# Design review of a nanobody against DvMF_0151

The target was the UPF0235 protein DvMF_0151 from Nitratidesulfovibrio.

Target sequence: MGLPDSARPEWAAPAGEGQWAVLVRAVPGARKSACEGTADGRLKVRLAAPAVDNKANKALEEFVASALGMRRNRVRLVSGHTSRLKKLIVESDVEPSWGLLGTCGK

Starting nanobody, numbered sequentially rather than by an antibody scheme: EVQLLESGGGEVQPGGSLRLSCAASGFTLSTSSVSWYRQAPGKQREWVSVIFPSGRTFYAESVKGRFTISRDNAKNTLYLQMSSLRAEDTAVYYCAKEKRRGGYYTGRNKYYWGQGTLVTVKP

This is the structural model for those sequences.
């Protein structure tokens, strides 16, 4: 069976010119930040940040941006600020290499 | 072959409502993300909303809270319920499905587009 690098993950979609929507399930309070694959149609991300207000949110934005090789202002949390179920916008003129989020923090 | 056919556009007063439809053939809506875009006269085409295979949704900030994207998998039809319409919502509305390509990482998305349906919000 061929595993298509060409298949966009079910948690990512184009959201306008130069913008990409990403669905996340965040788990704060981890010892190390890491991606844990797909869970319930979302990218599961453990965060080495406390579950206190904006700390986990900022950690998520920074972790995803770093994993994708982007400046941190290119990833913005747009929904789910007080929820583990989060929506991000990634700004990139080129479709991000989503496979990098399959190995992030490992 | 992938085809998309929009309908439901028309003239409406400010504050009014319309429901747009997009009949899809050549693919199953629930297996890919599908989107609405719009293009106002003299402006670039702009993204409005997307529905993911999971059924989860995202909206452009300008329409959040006023527009709802949904789909009927049995009819293979995408919808955009628009309410509290404003003059700036006047545009041709398109549904869009990206073409699947082996080179996601090379960047440029190409889309299947419908022919569009015109929404006019009159003063």
């Amino acid at each position: 069976m061929g595993l298509p690098d060409s298949a966009r993950p079910e948690w990512a979609a184009p959201a306008g010119e130069g913008q990409w929507a990403v669905l996340v399930r965040a788990v704060p309070g981890a010892r190390k930040s890491a991606c844990e694959g797909t869970a319930d149609g979302r990218l599961k991300v453990r965060l080495a940040a406390p579950a206190v207000d904006n700390k986990a949110n900022k950690a998520l934005e920074e972790f995803v941006a770093s994993a994708l090789g982007m400046r941190r202002n290119r990833v913005r949390l747009v929904s789910g600020h007080t929820s583990r179920l989060k929506k991000l916008i990634v700004e990139s003129d080129v479709e991000p290499s989503w496979g990098l989020l399959g190995t992030c923090g490992k | 072959e992938v085809q998309l056919l929009e309908s439901g556009g028309g003239e409406v007063q400010p504050g009014g409502s319309l429901r747009l439809s997009c009949a899809a053939s050549g693919f199953t809506l629930s297996t890919s993300s599908v989107s609405w875009y719009r293009q106002a006269p003299g402006k670039q085409r702009e993204w409005v909303s997307v529905i993911f295979p999971s059924g989860r949704t995202f909206y452009a900030e300008s329409v959040k809270g006023r527009f709802t994207i949904s789909r009927d998998n049995a009819k293979n039809t995408l919808y955009l319920q628009m309410s509290s319409l404003r003059a700036e919502d006047t545009a041709v509305y398109y549904c869009a499905k990206e073409k699947r390509r082996g080179g996601y990482y090379t960047g440029r998305n190409k889309y299947y587009w419908g022919q569009g349906t015109l929404v006019t919000v009159k003063p």

All structures and outcomes here were computed predictions, untested by experiment.

## 1. Pro53Arg

Binder Pro53, in CDR2, only grazed target Glu10. Were the binder to take on Pro53Arg, the predicted result would be a large improvement in binding. Arg53 lay against Glu10 and hydrogen-bonded to the backbone of target Arg8, and the pose shifted. A long, positive side chain probably suited this loop's acidic residue and exposed backbone. This variant became the baseline.

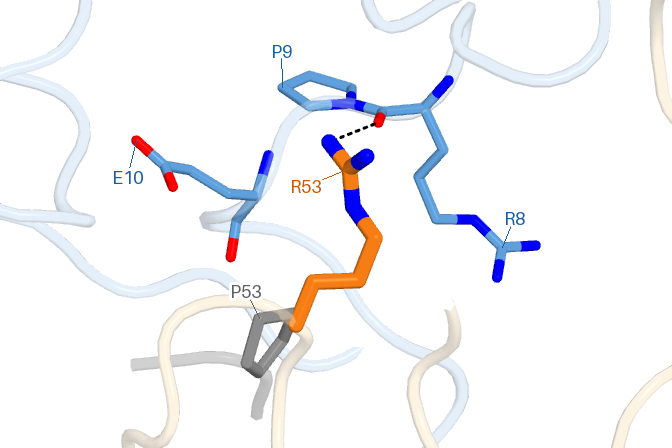
Pro53Arg, with the old side chain gray, the new one orange, and target Arg8, Pro9 and Glu10 blue. Only one of the repeated predictions is pictured each time, with dashes for its possible hydrogen bonds; some don't hold up in repeat predictions, and the text doesn't count them.

## 2. Phe58Glu

Binder Phe58, in CDR2, rested on the target's strand residues Ala21, Val78, Lys87 and Ile89. The Phe58Glu variant was predicted to lose much of its affinity. No reliable pose emerged, plausibly because burying a charge on this largely nonpolar patch was costly.

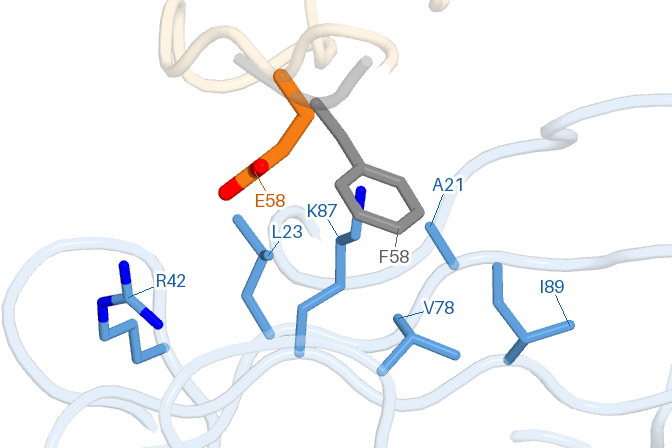
Phe58Glu with target Ala21, Val78, Lys87 and Ile89.

## 3. Gly102Ala

Binder Gly102, in CDR3, had no lasting target contact. Once Gly102Ala was considered, binding was expected to decrease from the baseline. Alanine made none either, and binder Ser54 left target Glu10. Direct contacts explained little; the loop may have needed glycine's flexibility.

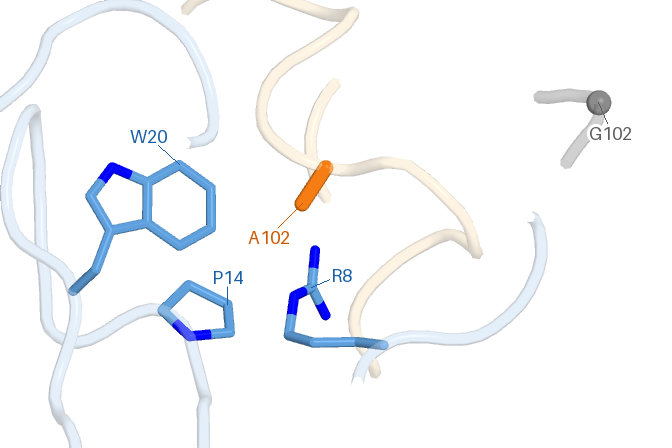
Gly102Ala with target Arg8, Pro14 and Trp20, the old binder overlaid on the new pose.

## 4. Phe58Tyr

This swap added a hydroxyl to the binder ring covering target Ala21, Val78, Lys87 and Ile89. With Phe58Tyr, the modelled binder held the target far less firmly. Its placement was uncertain, but the hydroxyl may have lacked room or a hydrogen-bond partner.

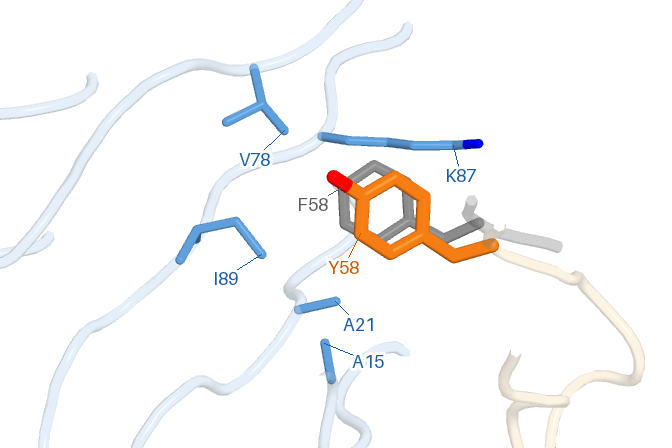
Phe58Tyr with target Ala15, Ala21, Val78, Lys87 and Ile89.

## 5. Phe52Leu

Binder Phe52, in CDR2, spanned target Trp11, Ala12, Ala13, Ala21 and Leu23. Were leucine to replace it, the expected result would be a loss of binding. Leu52 reached only Ala13, and the shifted pose gained polar contacts elsewhere but lost binder Arg53's hydrogen bond. Leucine seemed too small to cover this patch.

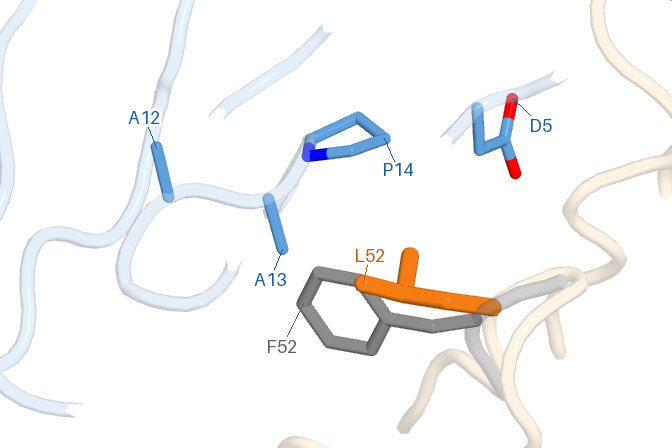
Phe52Leu with target Ala12, Ala13 and Pro14, the old binder overlaid on the new pose.

## 6. Phe58Asn

A small amide replaced the binder ring lying on target Ala21, Val78, Lys87 and Ile89. The Phe58Asn variant was predicted to suffer a large loss of affinity. It could not be placed reliably; asparagine probably offered too little nonpolar surface.

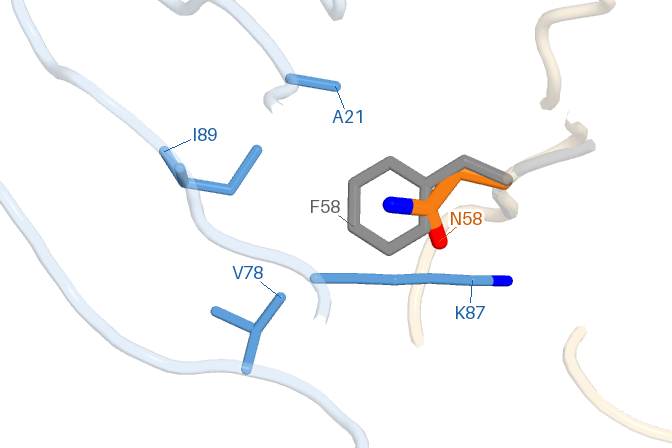
Phe58Asn overlaid on the earlier pose, with target Ala21, Val78, Lys87 and Ile89.

## 7. Glu98Leu

Binder Glu98, in CDR3, formed a salt bridge with target Arg8 and touched target Pro14. Once Glu98Leu was made, binding was expected to fall far below the baseline. Leucine met target Trp20 instead, which apparently could not compensate for the missing charge pair.

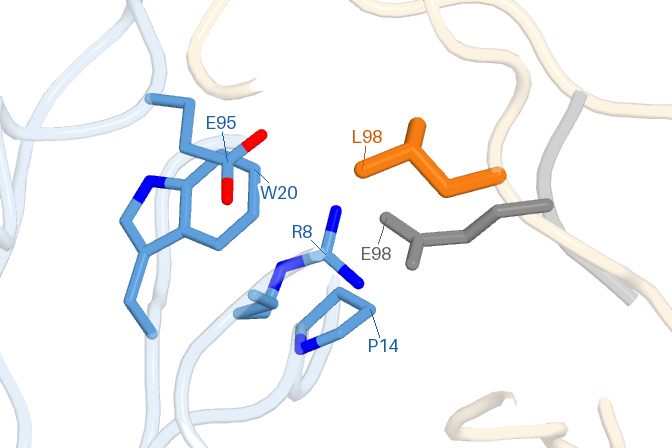
Glu98Leu with target Arg8, Pro14, Trp20 and Glu95.

## 8. Phe58His

This step put a smaller, polar ring where binder Phe58 met target Ala21, Val78, Lys87 and Ile89. With Phe58His, the modelled binder held the target less firmly. Histidine retained only Ala21, suggesting that aromatic character alone was insufficient.

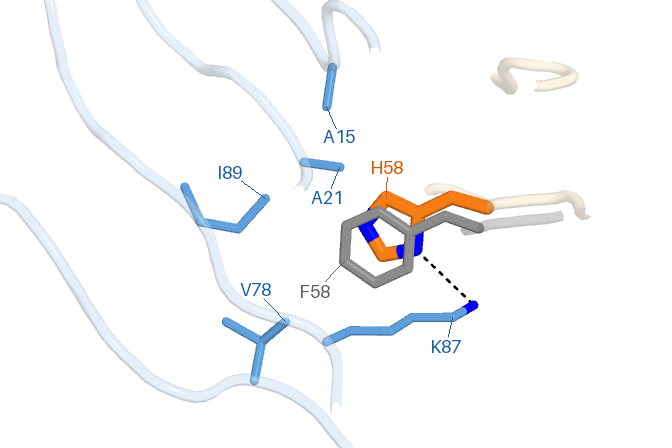
Phe58His with target Ala21, Val78, Lys87 and Ile89.

## 9. Ser33Thr/Arg56Phe

Binder Ser33, in CDR1, skimmed target Arg8, Ala13 and Pro14. Binder Arg56, in CDR2, touched target Leu23 and formed a salt bridge and hydrogen bond with target Asp40, but sat against the target's positive Arg42. Were the binder to adopt both swaps, the predicted result would be improved binding.

In a shifted pose, Phe56 lay on Leu23 and Arg42, while Thr33 only brushed Ala13. Relief of charge repulsion may have outweighed the lost polar bonds, though neither swap was tested alone. Both entered the baseline.

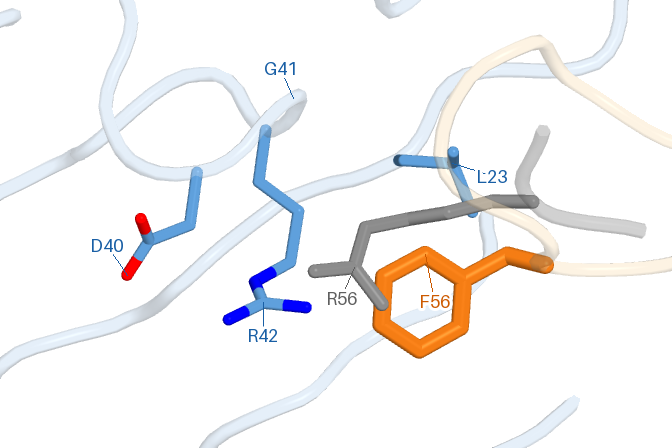
Arg56Phe with target Leu23, Asp40, Gly41 and Arg42.

## 10. Phe56Leu/Arg101Gly

Binder Phe56 contacted target Leu23 and Arg42, while Arg101, in CDR3, formed a salt bridge with target Asp5. The double variant was predicted to lose affinity heavily. Leu56 kept only Leu23, the bridge disappeared and the pose moved. Reduced packing, lost charge or a looser loop could each have contributed.

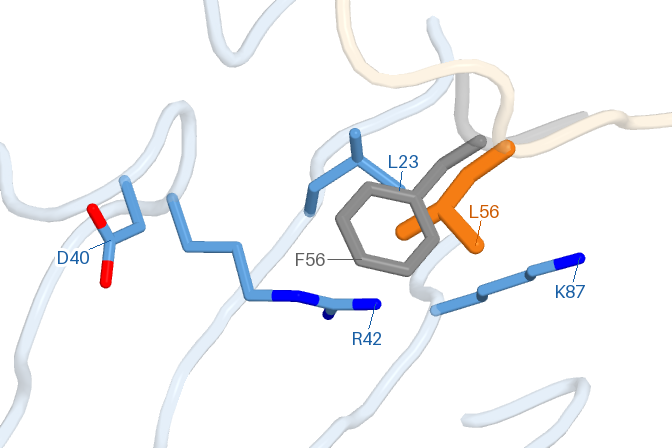
Phe56Leu with target Leu23, Asp40, Arg42 and Lys87.

## 11. Asn109Val

Binder Asn109, in CDR3, had no consistent target contact in the baseline. Once Asn109Val was considered, binding was expected to increase. Valine settled against target Pro14 and Trp20, and binder Arg108 gained a salt bridge to target Glu17. A nonpolar side chain likely matched those two rings better than an amide. The swap was carried forward.

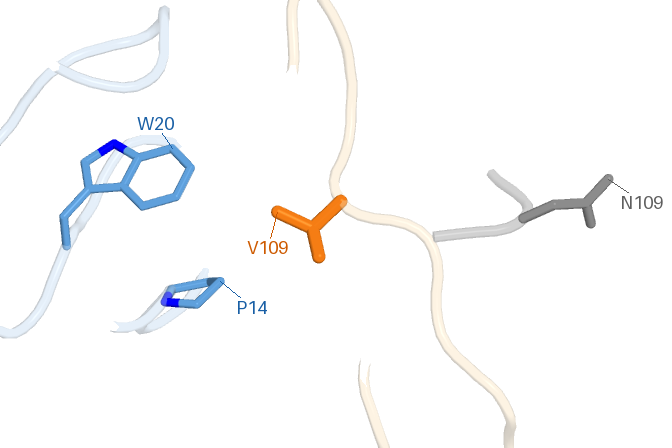
Asn109Val with target Pro14 and Trp20, the old binder overlaid on the new pose.

## 12. Lys97Tyr

Binder Lys97, at the base of CDR3, did not steadily touch the target. With Lys97Tyr, the modelled binder held the target far less firmly. There was no dependable pose to explain this, though a bulky ring might have disturbed the loop.

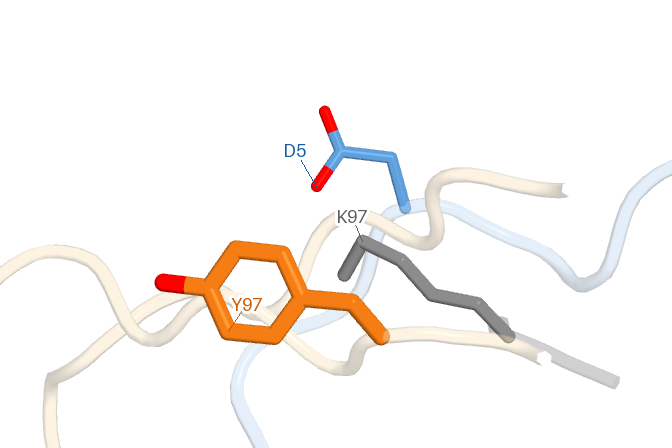
Lys97Tyr with target Asp5.

## 13. Phe58Ile

Binder Phe58 now covered target Ala21, Val22, Leu23, Lys87 and Ile89. Were isoleucine to replace it, predicted binding would be about unchanged. Ile58 retained Ala21, Leu23 and Lys87, suggesting that nonpolar bulk mattered more than a ring. The baseline kept phenylalanine.

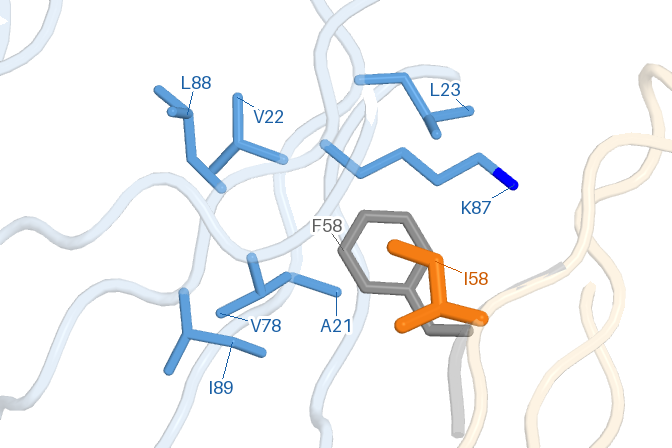
Phe58Ile with target Ala21, Val22, Leu23, Lys87 and Ile89.

## 14. Arg100Val

Binder Arg100, in CDR3, ran along target Gly2, Leu3 and Pro4, hydrogen-bonding to the Leu3 backbone. The Arg100Val variant was predicted to lose affinity. Valine merely grazed target Ser6. The lost contacts may have mattered, or its branched shape may have suited the binder's loop poorly.

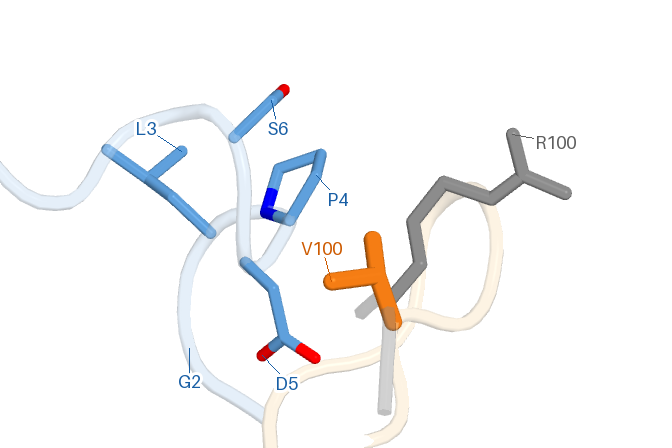
Arg100Val with target Gly2 through Ser6.

## 15. Arg100Asn/Tyr104Asn

Binder Arg100 lay along the target's N-terminus, while Tyr104, also in CDR3, brushed target Pro96 and Ser97. Once both swaps were made, binding was expected to stay about level. Neither asparagine made lasting contact, so Arg100's contacts appeared dispensable, unless Tyr104Asn offset their loss. The baseline stood.

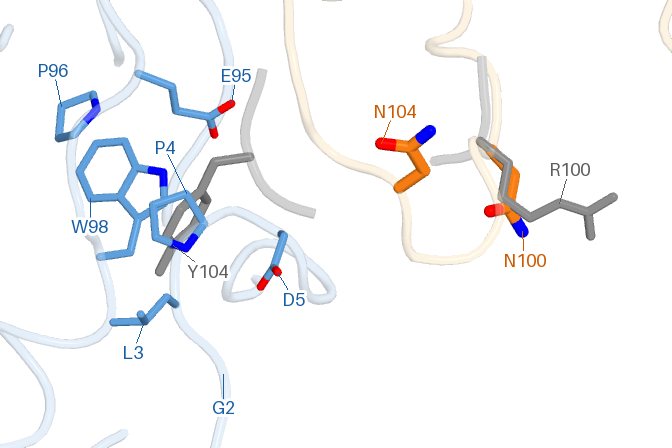
Arg100Asn/Tyr104Asn with target Gly2 through Asp5, Glu95, Pro96 and Trp98.

## 16. Phe56Asn/Phe58Trp

Binder Phe56 touched target Leu23, Arg42 and Leu85, while binder Phe58 covered the patch around target Ala21. With both swaps, the modelled binder held the target far less firmly. Asn56 hydrogen-bonded to Arg42 and Trp58 still reached the patch, but the pose shifted and binder Arg108 lost its salt bridge. Either reduced packing at 56 or excess bulk at 58 could have been responsible.

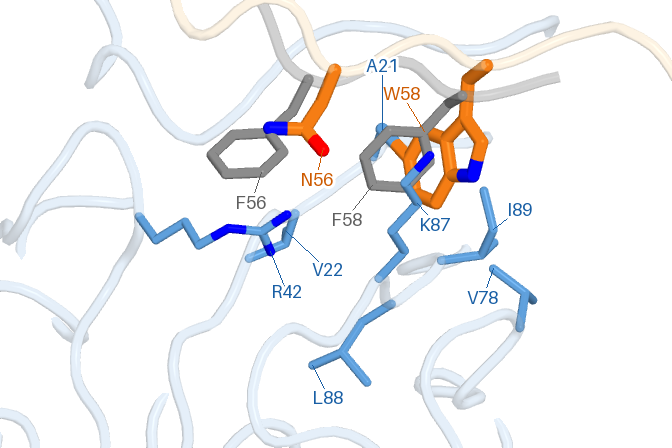
Phe56Asn/Phe58Trp with target Ala21, Arg42, Val78, Lys87 and Ile89.

## 17. Phe58Ser

Binder Phe58 bridged target Ala21, Val22, Leu23, Lys87 and Ile89. Were the binder to take on Phe58Ser, the predicted result would be a large loss of binding. Serine hydrogen-bonded to Lys87, but binder Thr57 lost its backbone bond to that residue. The new bond apparently could not replace the nonpolar packing.

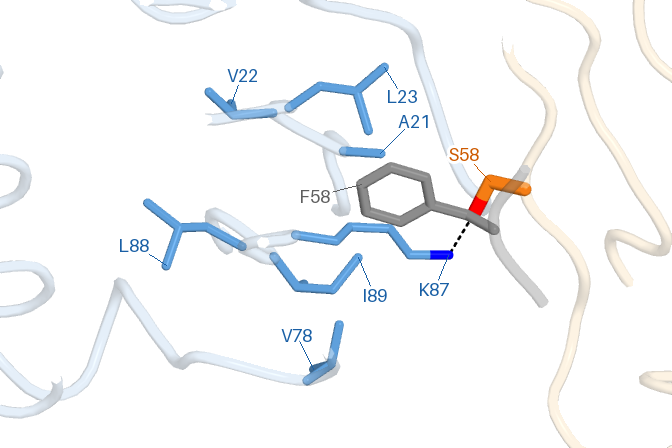
Phe58Ser with target Ala21, Leu23, Lys87 and Ile89.

## 18. Phe58Ser/Val109Ile

Binder Phe58 occupied the same strand patch, and binder Val109 rested on target Pro14 and Trp20. This variant was predicted to lose much of the baseline's affinity. Ile109 preserved valine's contacts, while Ser58 again only hydrogen-bonded to target Lys87. Given step 17, serine was the likely cause.

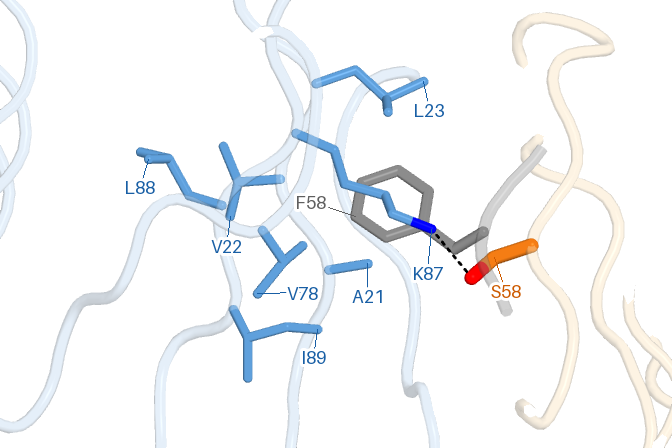
Phe58Ser with target Ala21, Val22, Leu23, Lys87 and Ile89.

## 19. Tyr111Phe

Binder Tyr111, in CDR3, lightly touched target Pro14. With Tyr111Phe, the modelled binder held the target about as firmly. Phenylalanine engaged Pro14 more fully, while binder Arg108 lost its bridge to target Glu17, perhaps cancelling any benefit. The swap was not kept.

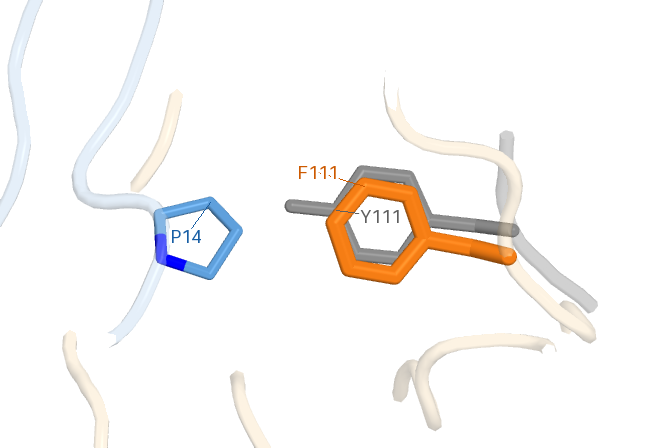
Tyr111Phe with target Pro14.

## Final design and target preferences

The best design carried Ser33Thr/Pro53Arg/Arg56Phe/Asn109Val. It was predicted to bind far better than the start, with a confidently modelled interface.

Final sequence: EVQLLESGGGEVQPGGSLRLSCAASGFTLSTSTVSWYRQAPGKQREWVSVIFRSGFTFYAESVKGRFTISRDNAKNTLYLQMSSLRAEDTAVYYCAKEKRRGGYYTGRVKYYWGQGTLVTVKP

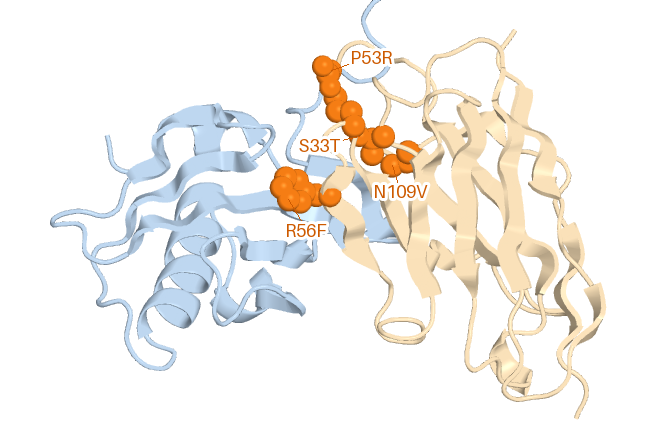
The final complex, with the target pale blue, the binder pale orange and side chains differing from the start as orange spheres.

The predictions favored nonpolar coverage of the target's strands by binder Phe52, Phe56 and Phe58, with Val109 against target Pro14 and Trp20. Position 58 accepted phenylalanine or isoleucine, but every polar or charged replacement fared worse, even tyrosine. Evidence for Phe56, and against Trp58, came only from paired swaps.

Around this core, they favored complementary charges: binder Arg53 with target Glu10, and binder Glu98 with target Arg8. They disfavored shrinking binder Phe52 to leucine, making Glu98 nonpolar and putting valine at 100. They also favored retaining binder Lys97 and Gly102, whose replacements lowered predicted binding even though neither residue steadily touched the target.